# Substitutions in a helical minibinder against a DUF4097 domain

The starting design was a 66-residue minibinder with two helices, modelled against a DUF4097 domain-containing protein from a Chloroflexota bacterium. All structures and outcomes described here came from computation, and none was measured in an experiment.

Target sequence: MKDARREILLKVSLGEITPEAAARQLDGIEPESAPEAVRTEVAPASDLLRVRIVTRMGSVTVVGDSSVREAIADGPHRAHREGETLVIEADDDSRAGFRFGGGRRHFEDEARRRLRVRMNPALALDSDVSAGSLRVEGVRGPIRAKTQAGSTRIAEFNGPLDLDVQAGSVNAWGRLTEGASHIRCQAGSVNINLQHGSSVRVRARTSMGRVNLPDGRSVGRGAHQETVIGDGRATLDIDSEMGSVNVIADS

Starting binder sequence: MLSKEEKKEFKKKFKKILKLIKKIKKKYVKYYGPIKSKKEAEEEFDELLKDPLENAIENYNEAMED

The helices lay across a row of target loops and strands rich in alanine and glycine. Along helix 1, Phe14 and Ile17 touched target Met242, Ile21 and Ile24 covered target Ala167 and Ala149, and Tyr28, Tyr31 and Tyr32 gathered around target Met57. Along helix 2, Phe45, Leu48, Leu49 and Pro52 rested on the target's small residues. Binder Lys13, Glu62 and Asp66 formed salt bridges with target Glu241, Arg210 and Arg221, respectively.

Each trial altered the working design, meaning the best binder so far, and was compared with it.

## Trial 1: Tyr31 to Leu, Ile35 to Leu, Leu48 to Phe, Glu62 to Lys

With these four substitutions, the binder was predicted to bind more weakly. Position 31 lost its packing on target Met57 and its hydrogen bond to target Asp92, and the charge reversal at 62 removed the salt bridge with target Arg210. Binder Tyr32 also lost a hydrogen bond. Leu35 reached target Ser94, while Phe48 stayed on target Gly132. The lost polar contacts may have mattered, but no single cause was isolated.

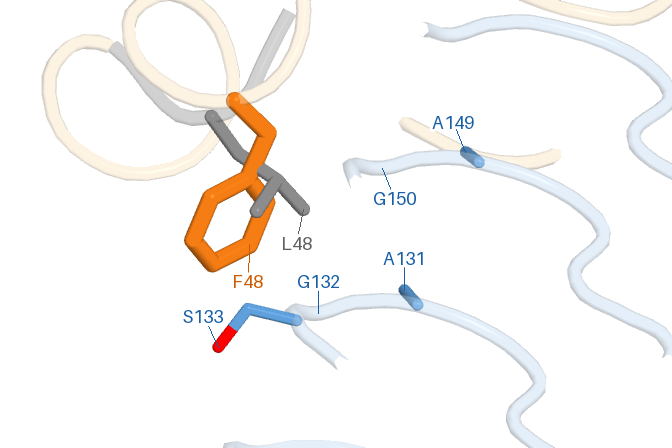
Leu48 to Phe near target Gly132 and Ala149, with the old side chain gray, the new one orange and target residues blue. In every panel, a dashed line is a polar contact in that particular model; a bond that most other predictions lack is treated as absent in the text.

## Trial 2: Leu48 to Tyr

Predicted affinity was lower with this helix 2 substitution. Tyrosine touched target Gly132 as leucine had, while binder Glu44 came near the like-charged target Glu110. Glycine has no side chain, so its neighbor packs against backbone, where a rigid ring may have been hard to accommodate.

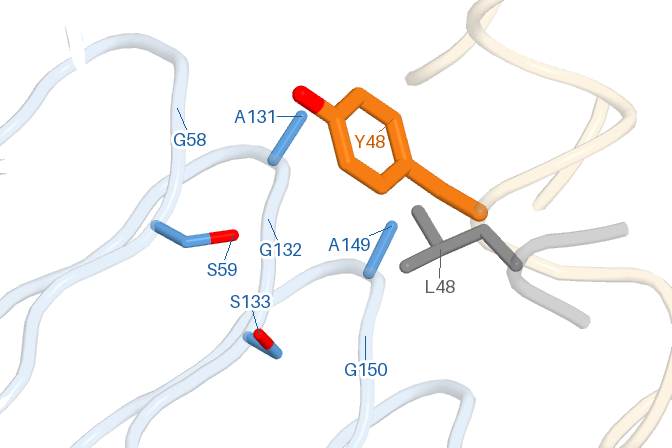
Leu48 to Tyr beside target Ala131, Gly132 and Ser133.

## Trial 3: Tyr32 to Asn

The modelled interaction got stronger. Asparagine kept the helix 1 hydrogen bond to the backbone of target Met57 but gave up tyrosine's packing on that residue. A compact amide may have supplied the bond with less crowding. Asn32 entered the working design.

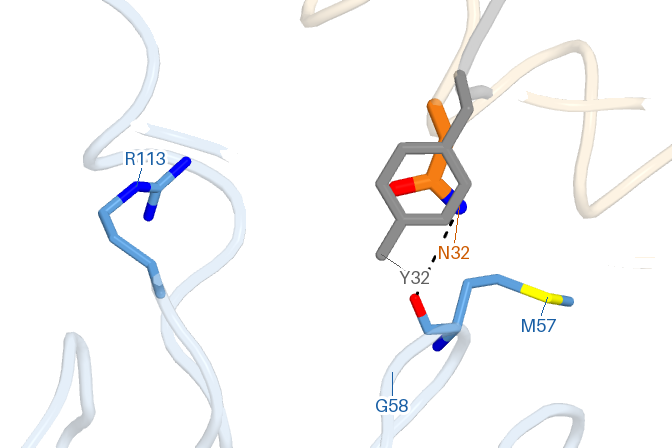
Tyr32 to Asn near target Met57, Gly58 and Arg113.

## Trial 4: Phe14 to Ser, Leu20 to Met, Glu40 to Pro, Leu49 to Phe

The predicted effect was strongly negative, and the binder could not be placed reliably. Previously, Phe14 had touched target Met242, Leu20 target Gln166, and Leu49 target Ala149 and Ala167. Serine removes a large nonpolar surface, phenylalanine adds bulk, and proline can disrupt a helix even at a noncontacting position such as 40. Any of these could have contributed.

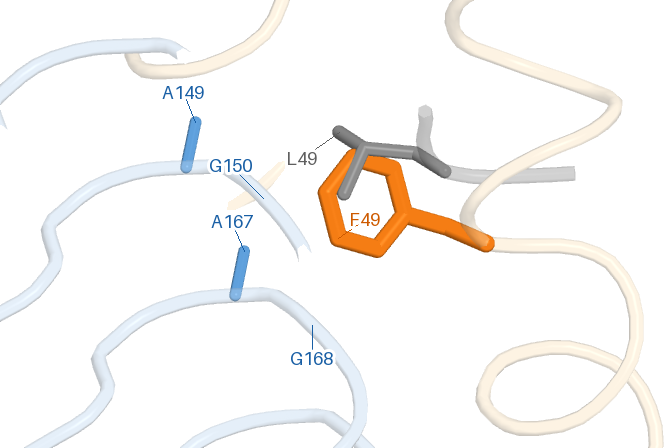
Leu49 to Phe with target Ala149, Gly150, Ala167 and Gly168.

## Trial 5: Leu48 to Ile

This variant was predicted to bind far more weakly, and its placement was too uncertain to read contacts from. Isoleucine is the same size as leucine but branches closer to the backbone. That shape may have fitted poorly between helix 2 and target Gly132.

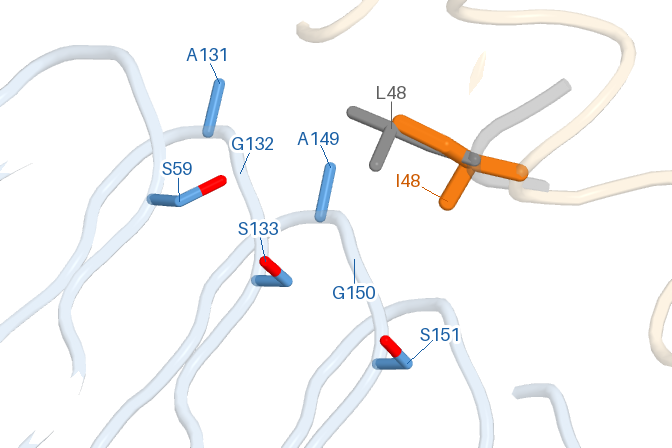
Leu48 to Ile near target Gly132, Ser133 and Gly150.

## Trial 6: Ile17 to Met

The modelled interaction weakened. Both side chains reached from helix 1 to target Met242, but methionine touched target Ala187 in place of Gln186. The contacts did not clearly explain the loss, though the stiffer isoleucine may have suited the space better.

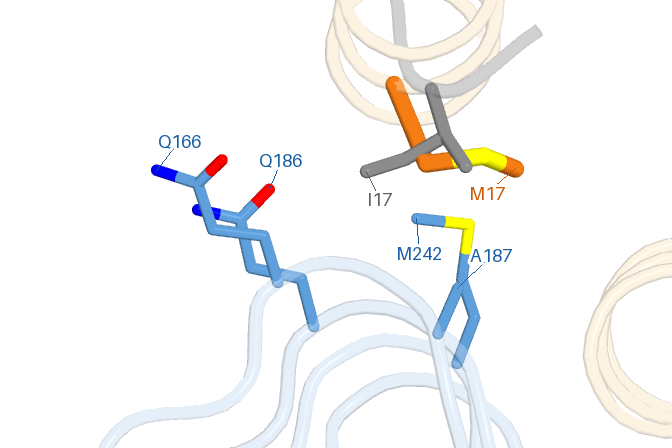
Ile17 to Met among target Gln186, Ala187 and Met242.

## Trial 7: Leu20 to Lys, Ala56 to Trp

Predicted affinity fell sharply for this pair. Lys20 left target Gln166 and only grazed target Gln186. On helix 2, Trp56 added target Met242 to alanine's contact with target Ala187, while binder Asn59 came off target Met208. The large ring may have crowded the interface, although its effect could not be separated from the lysine's.

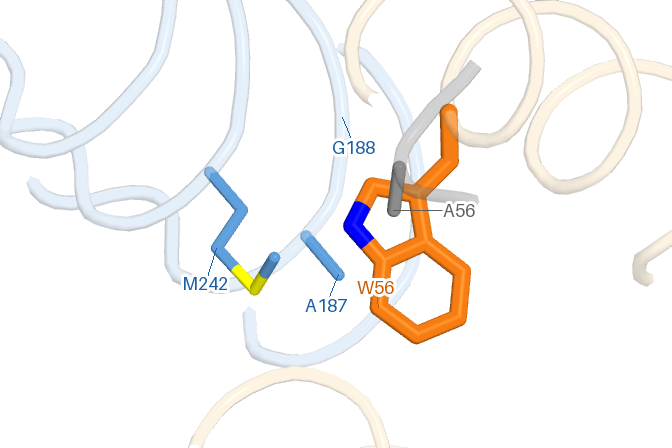
Ala56 to Trp beside target Ala187, Gly188 and Met242.

## Trial 8: Leu20 to Phe, Asn59 to Ala

Together, these were predicted to make the binder bind more tightly. Phe20 spanned target Gln148 and Gln166, where leucine had reached only the latter. Ala59 kept target Met208 and added Met242. Binder Glu44 gained a salt bridge with target Arg113, although binder Lys36 also approached that positive charge. A broad ring over the glutamines and a small nonpolar residue between the methionines could both have helped, and both were carried forward.

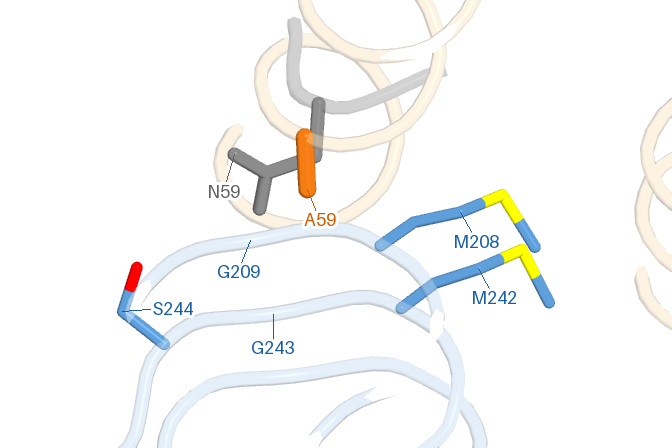
Asn59 to Ala near target Met208, Met242 and Gly243.

## Trial 9: Phe20 to Gln, Tyr60 to Trp

The modelled interaction became much weaker. Gln20 lost target Gln148 and merely brushed target Gln166 and Gln186. Trp60 made no lasting contact, whereas tyrosine had rested on target Met208. Each helix thus lost some aromatic packing, a plausible reason for the drop.

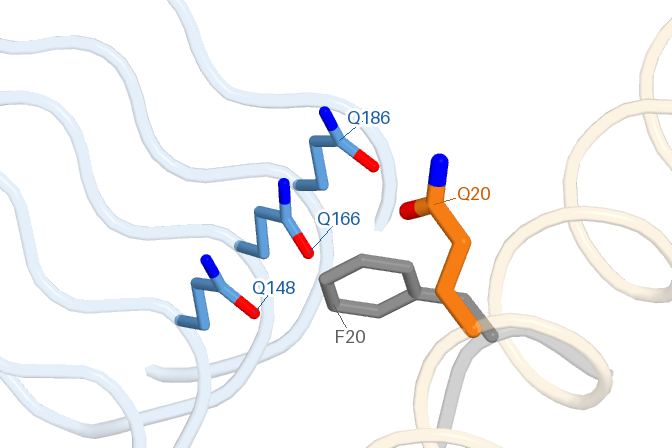
Phe20 to Gln with target Gln148, Gln166 and Gln186.

## Trial 10: Tyr31 to Phe, Glu44 to Ala

Predicted affinity was essentially unchanged, and the working design stayed as it was. Phe31 still lay against target Met57 and Asp92 but lacked the hydrogen-bonding hydroxyl. Ala44 could not pair with target Arg113. Either those polar contacts contributed little, or gains elsewhere offset them, including a salt bridge from binder Glu62 to target Arg210.

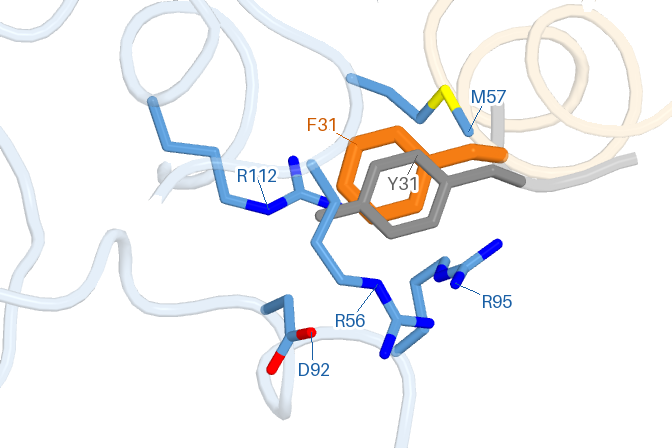
Tyr31 to Phe near target Met57 and Asp92.

## Trial 11: Ile24 to Glu, Asn32 to Asp

These helix 1 substitutions had a large negative predicted effect. Ile24 had covered target Gln148 and Ala149, but glutamate only skimmed Gln148. Asp32 lost what had become a light contact with target Met57. Placing a charge over nonpolar surface carries a desolvation cost, a possible explanation that this pair could not isolate.

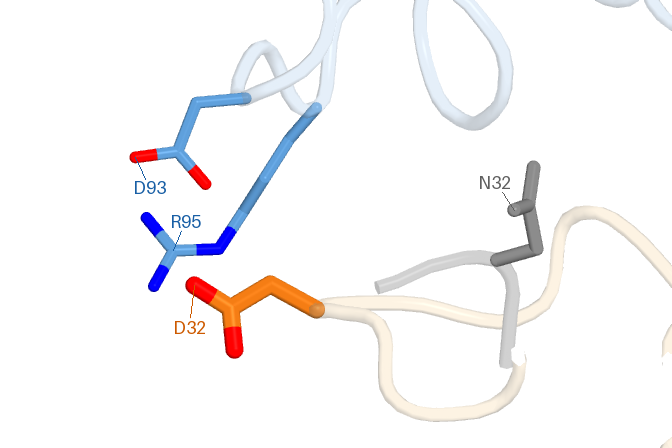
Asn32 to Asp near target Asp93 and Arg95, with the old binder laid onto the new pose.

## Trial 12: Phe10 to Lys, Lys27 to Met, Lys36 to Ile, Leu49 to Met

Predicted affinity rose with this set. Met27 settled against target Met57, which lysine had hardly reached. Ile36 replaced a like-charge encounter with packing on target Arg113. Lys10 kept target Met208 but lost Ser207, and Met49 preserved leucine's contacts with target Ala149 and Ala167. Binder Asn32 regained its backbone hydrogen bond. Less repulsion and more nonpolar contact probably helped, though the credit belonged to the group. All four joined the working design.

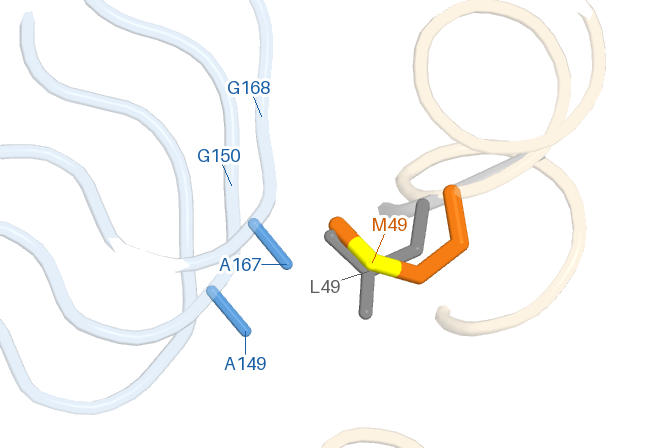
Leu49 to Met over target Ala149, Gly150, Ala167 and Gly168.

## Trial 13: Lys10 to Leu, Glu44 to Val, Ala56 to Glu, Tyr60 to Phe

The binder was predicted to bind much more weakly, with no trustworthy model of the complex. Ala56 had sat against target Ala187 and Met242, a setting likely to disfavor a longer, charged side chain. Valine also removed the charge that had paired with target Arg113, and positions 10 and 60 had both bordered target Met208. The cause remained unresolved.

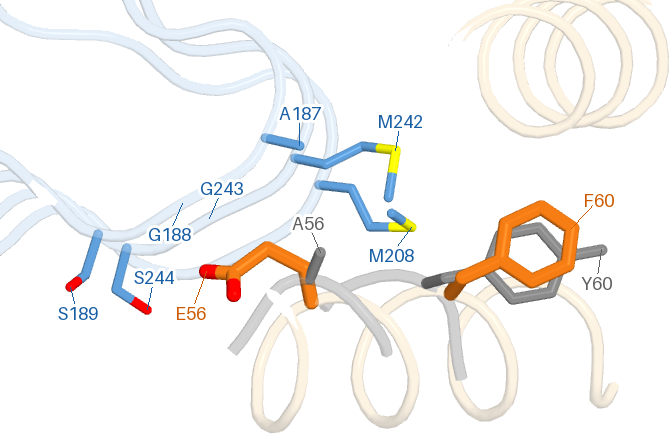
Ala56 to Glu and Tyr60 to Phe near target Ala187, Met208 and Met242.

## Trial 14: Leu48 to Met

The predicted effect was neutral, so leucine stayed. Methionine made the same contacts with target Gly132 and Gly150. Like leucine, it has neither a ring nor a branch next to the backbone, which may explain why it was tolerated where tyrosine and isoleucine were not.

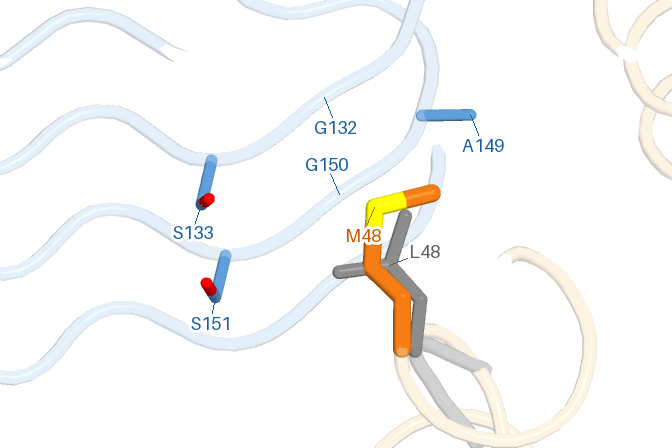
Leu48 to Met against target Gly132 and Gly150.

## Trial 15: Asn55 to Thr

The modelled interaction held about steady, and the substitution was not kept. From helix 2, asparagine had touched target Gly188 and Ser189 and hydrogen-bonded to both the backbone and side chain of target Ser244. Threonine retained only the Gly188 contact. Those bonds may have added little, since they replace bonds to water.

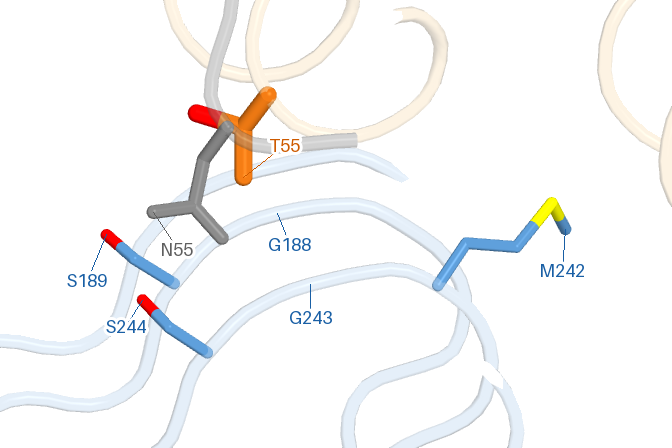
Asn55 to Thr near target Gly188, Ser189 and Ser244.

## Trial 16: Pro34 to Gln, Pro52 to Asn, Ala56 to Met, Tyr60 to Phe

This combination lowered predicted affinity. Asn52 added a backbone hydrogen bond at target Gly168, Met56 kept alanine's partners, and Gln34 and Phe60 made only glancing contacts. Meanwhile, binder Ile17 lost target Met242, and binder Asn55 lost target Gly188 and Ser189. The larger residues at 52 and 56 may have displaced their neighbors.

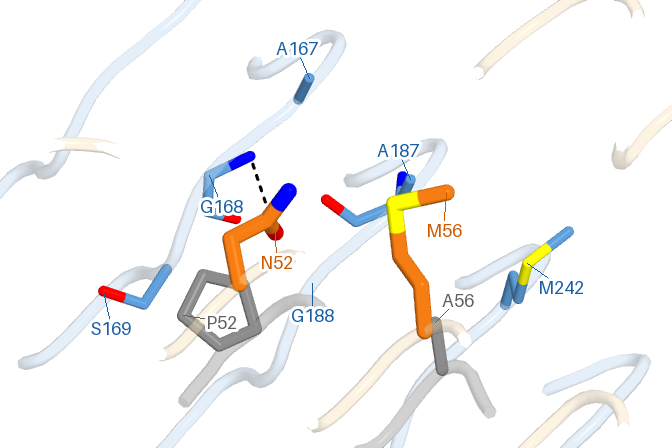
Pro52 to Asn and Ala56 to Met near target Gly168, Ala187 and Met242.

## Trial 17: Lys10 to Trp, Lys13 to Leu, Ile17 to Val, Phe20 to Leu

Predicted affinity was far lower, and the binder shifted on the target. Trp10 stayed on target Met208, but Leu13 lost the salt bridge with target Glu241, Val17 lost target Ala187, and Leu20 moved from target Gln148 and Gln166 to Gln186. Farther along, binder Tyr28 and Tyr31 came off target Met57. The changes together appeared to unseat helix 1.

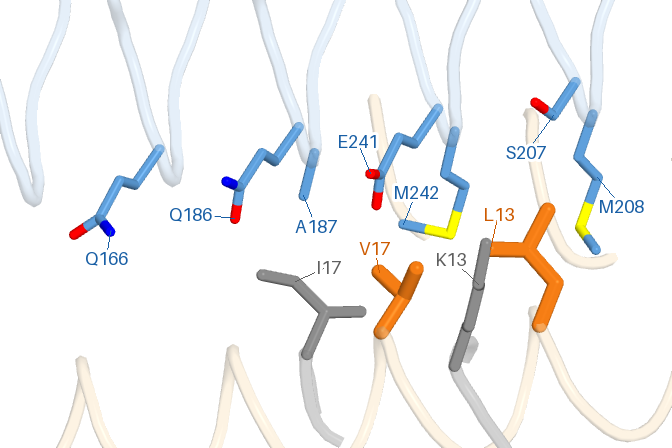
Ile17 to Val and Lys13 to Leu near target Ala187, Met208, Glu241 and Met242.

## Trial 18: Lys10 to Ile, Lys13 to Phe, Phe14 to Gln, Asn32 to Tyr

The predicted effect was heavily negative. Ile10 kept target Met208, and Phe13 gained packing but could not form the salt bridge with target Glu241. Gln14 left target Met242. Tyr32 retained the bond to the target Met57 backbone but lost asparagine's bond to target Arg113, which also lost contact with binder Ile35 and Ile36. Losses at both ends of helix 1 probably outweighed the new packing.

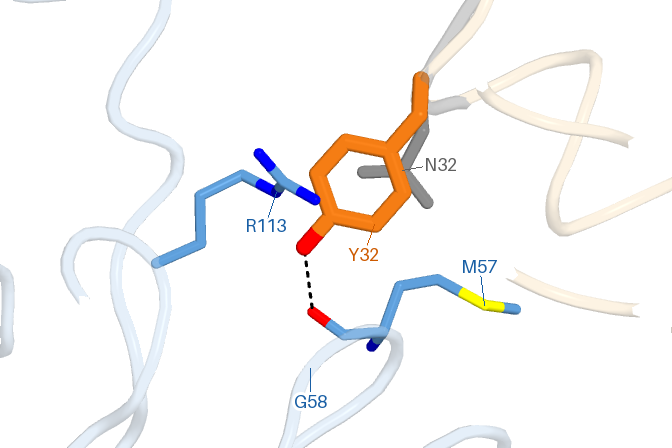
Asn32 to Tyr near target Met57, Gly58 and Arg113, with the old binder laid onto the new pose.

## The resulting design

The best design overall came from trial 12. It carried Phe10 to Lys, Leu20 to Phe, Lys27 to Met, Tyr32 to Asn, Lys36 to Ile, Leu49 to Met and Asn59 to Ala. It was predicted to bind far more tightly than the starting design, and its interface was modelled with confidence.

Final binder sequence: MLSKEEKKEKKKKFKKILKFIKKIKKMYVKYNGPIISKKEAEEEFDELMKDPLENAIEAYNEAMED

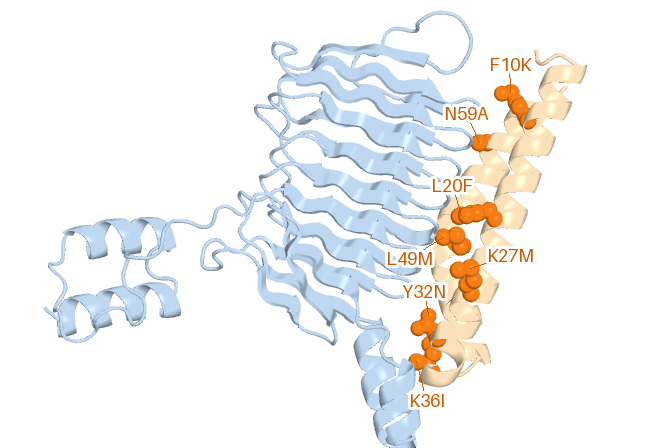
The final complex, with the target pale blue, the binder pale orange and side chains that differ from the start as orange spheres.

## What this target wants from a binder

The predictions favored nonpolar side chains closely fitted to the target's alanines, glycines and methionines. On helix 1, Phe14 and Ile17 covered target Met242, Phe20 spanned target Gln148 and Gln166, Ile21 and Ile24 met target Ala167 and Ala149, and Met27, Tyr28 and Tyr31 surrounded target Met57. On helix 2, the preference was for leucine or methionine at 48, beside Phe45 and Met49, with compact residues at 52, 56 and 59.

Among polar positions, the favored designs had Asn32 at the target Met57 backbone and Lys13 opposite target Glu241, along with an uncharged residue at 36 beside target Arg113. The hydrogen bonds of Tyr31 and Asn55 and the salt bridge of Glu44 appeared more dispensable.

Single substitutions argued against tyrosine or isoleucine at 48 and methionine at 17. Less certainly, because they were tested in combinations, the predictions disfavored polar or charged residues at 14, 20 and 24, loss of the positive charge at 13, and anything larger than alanine at 56.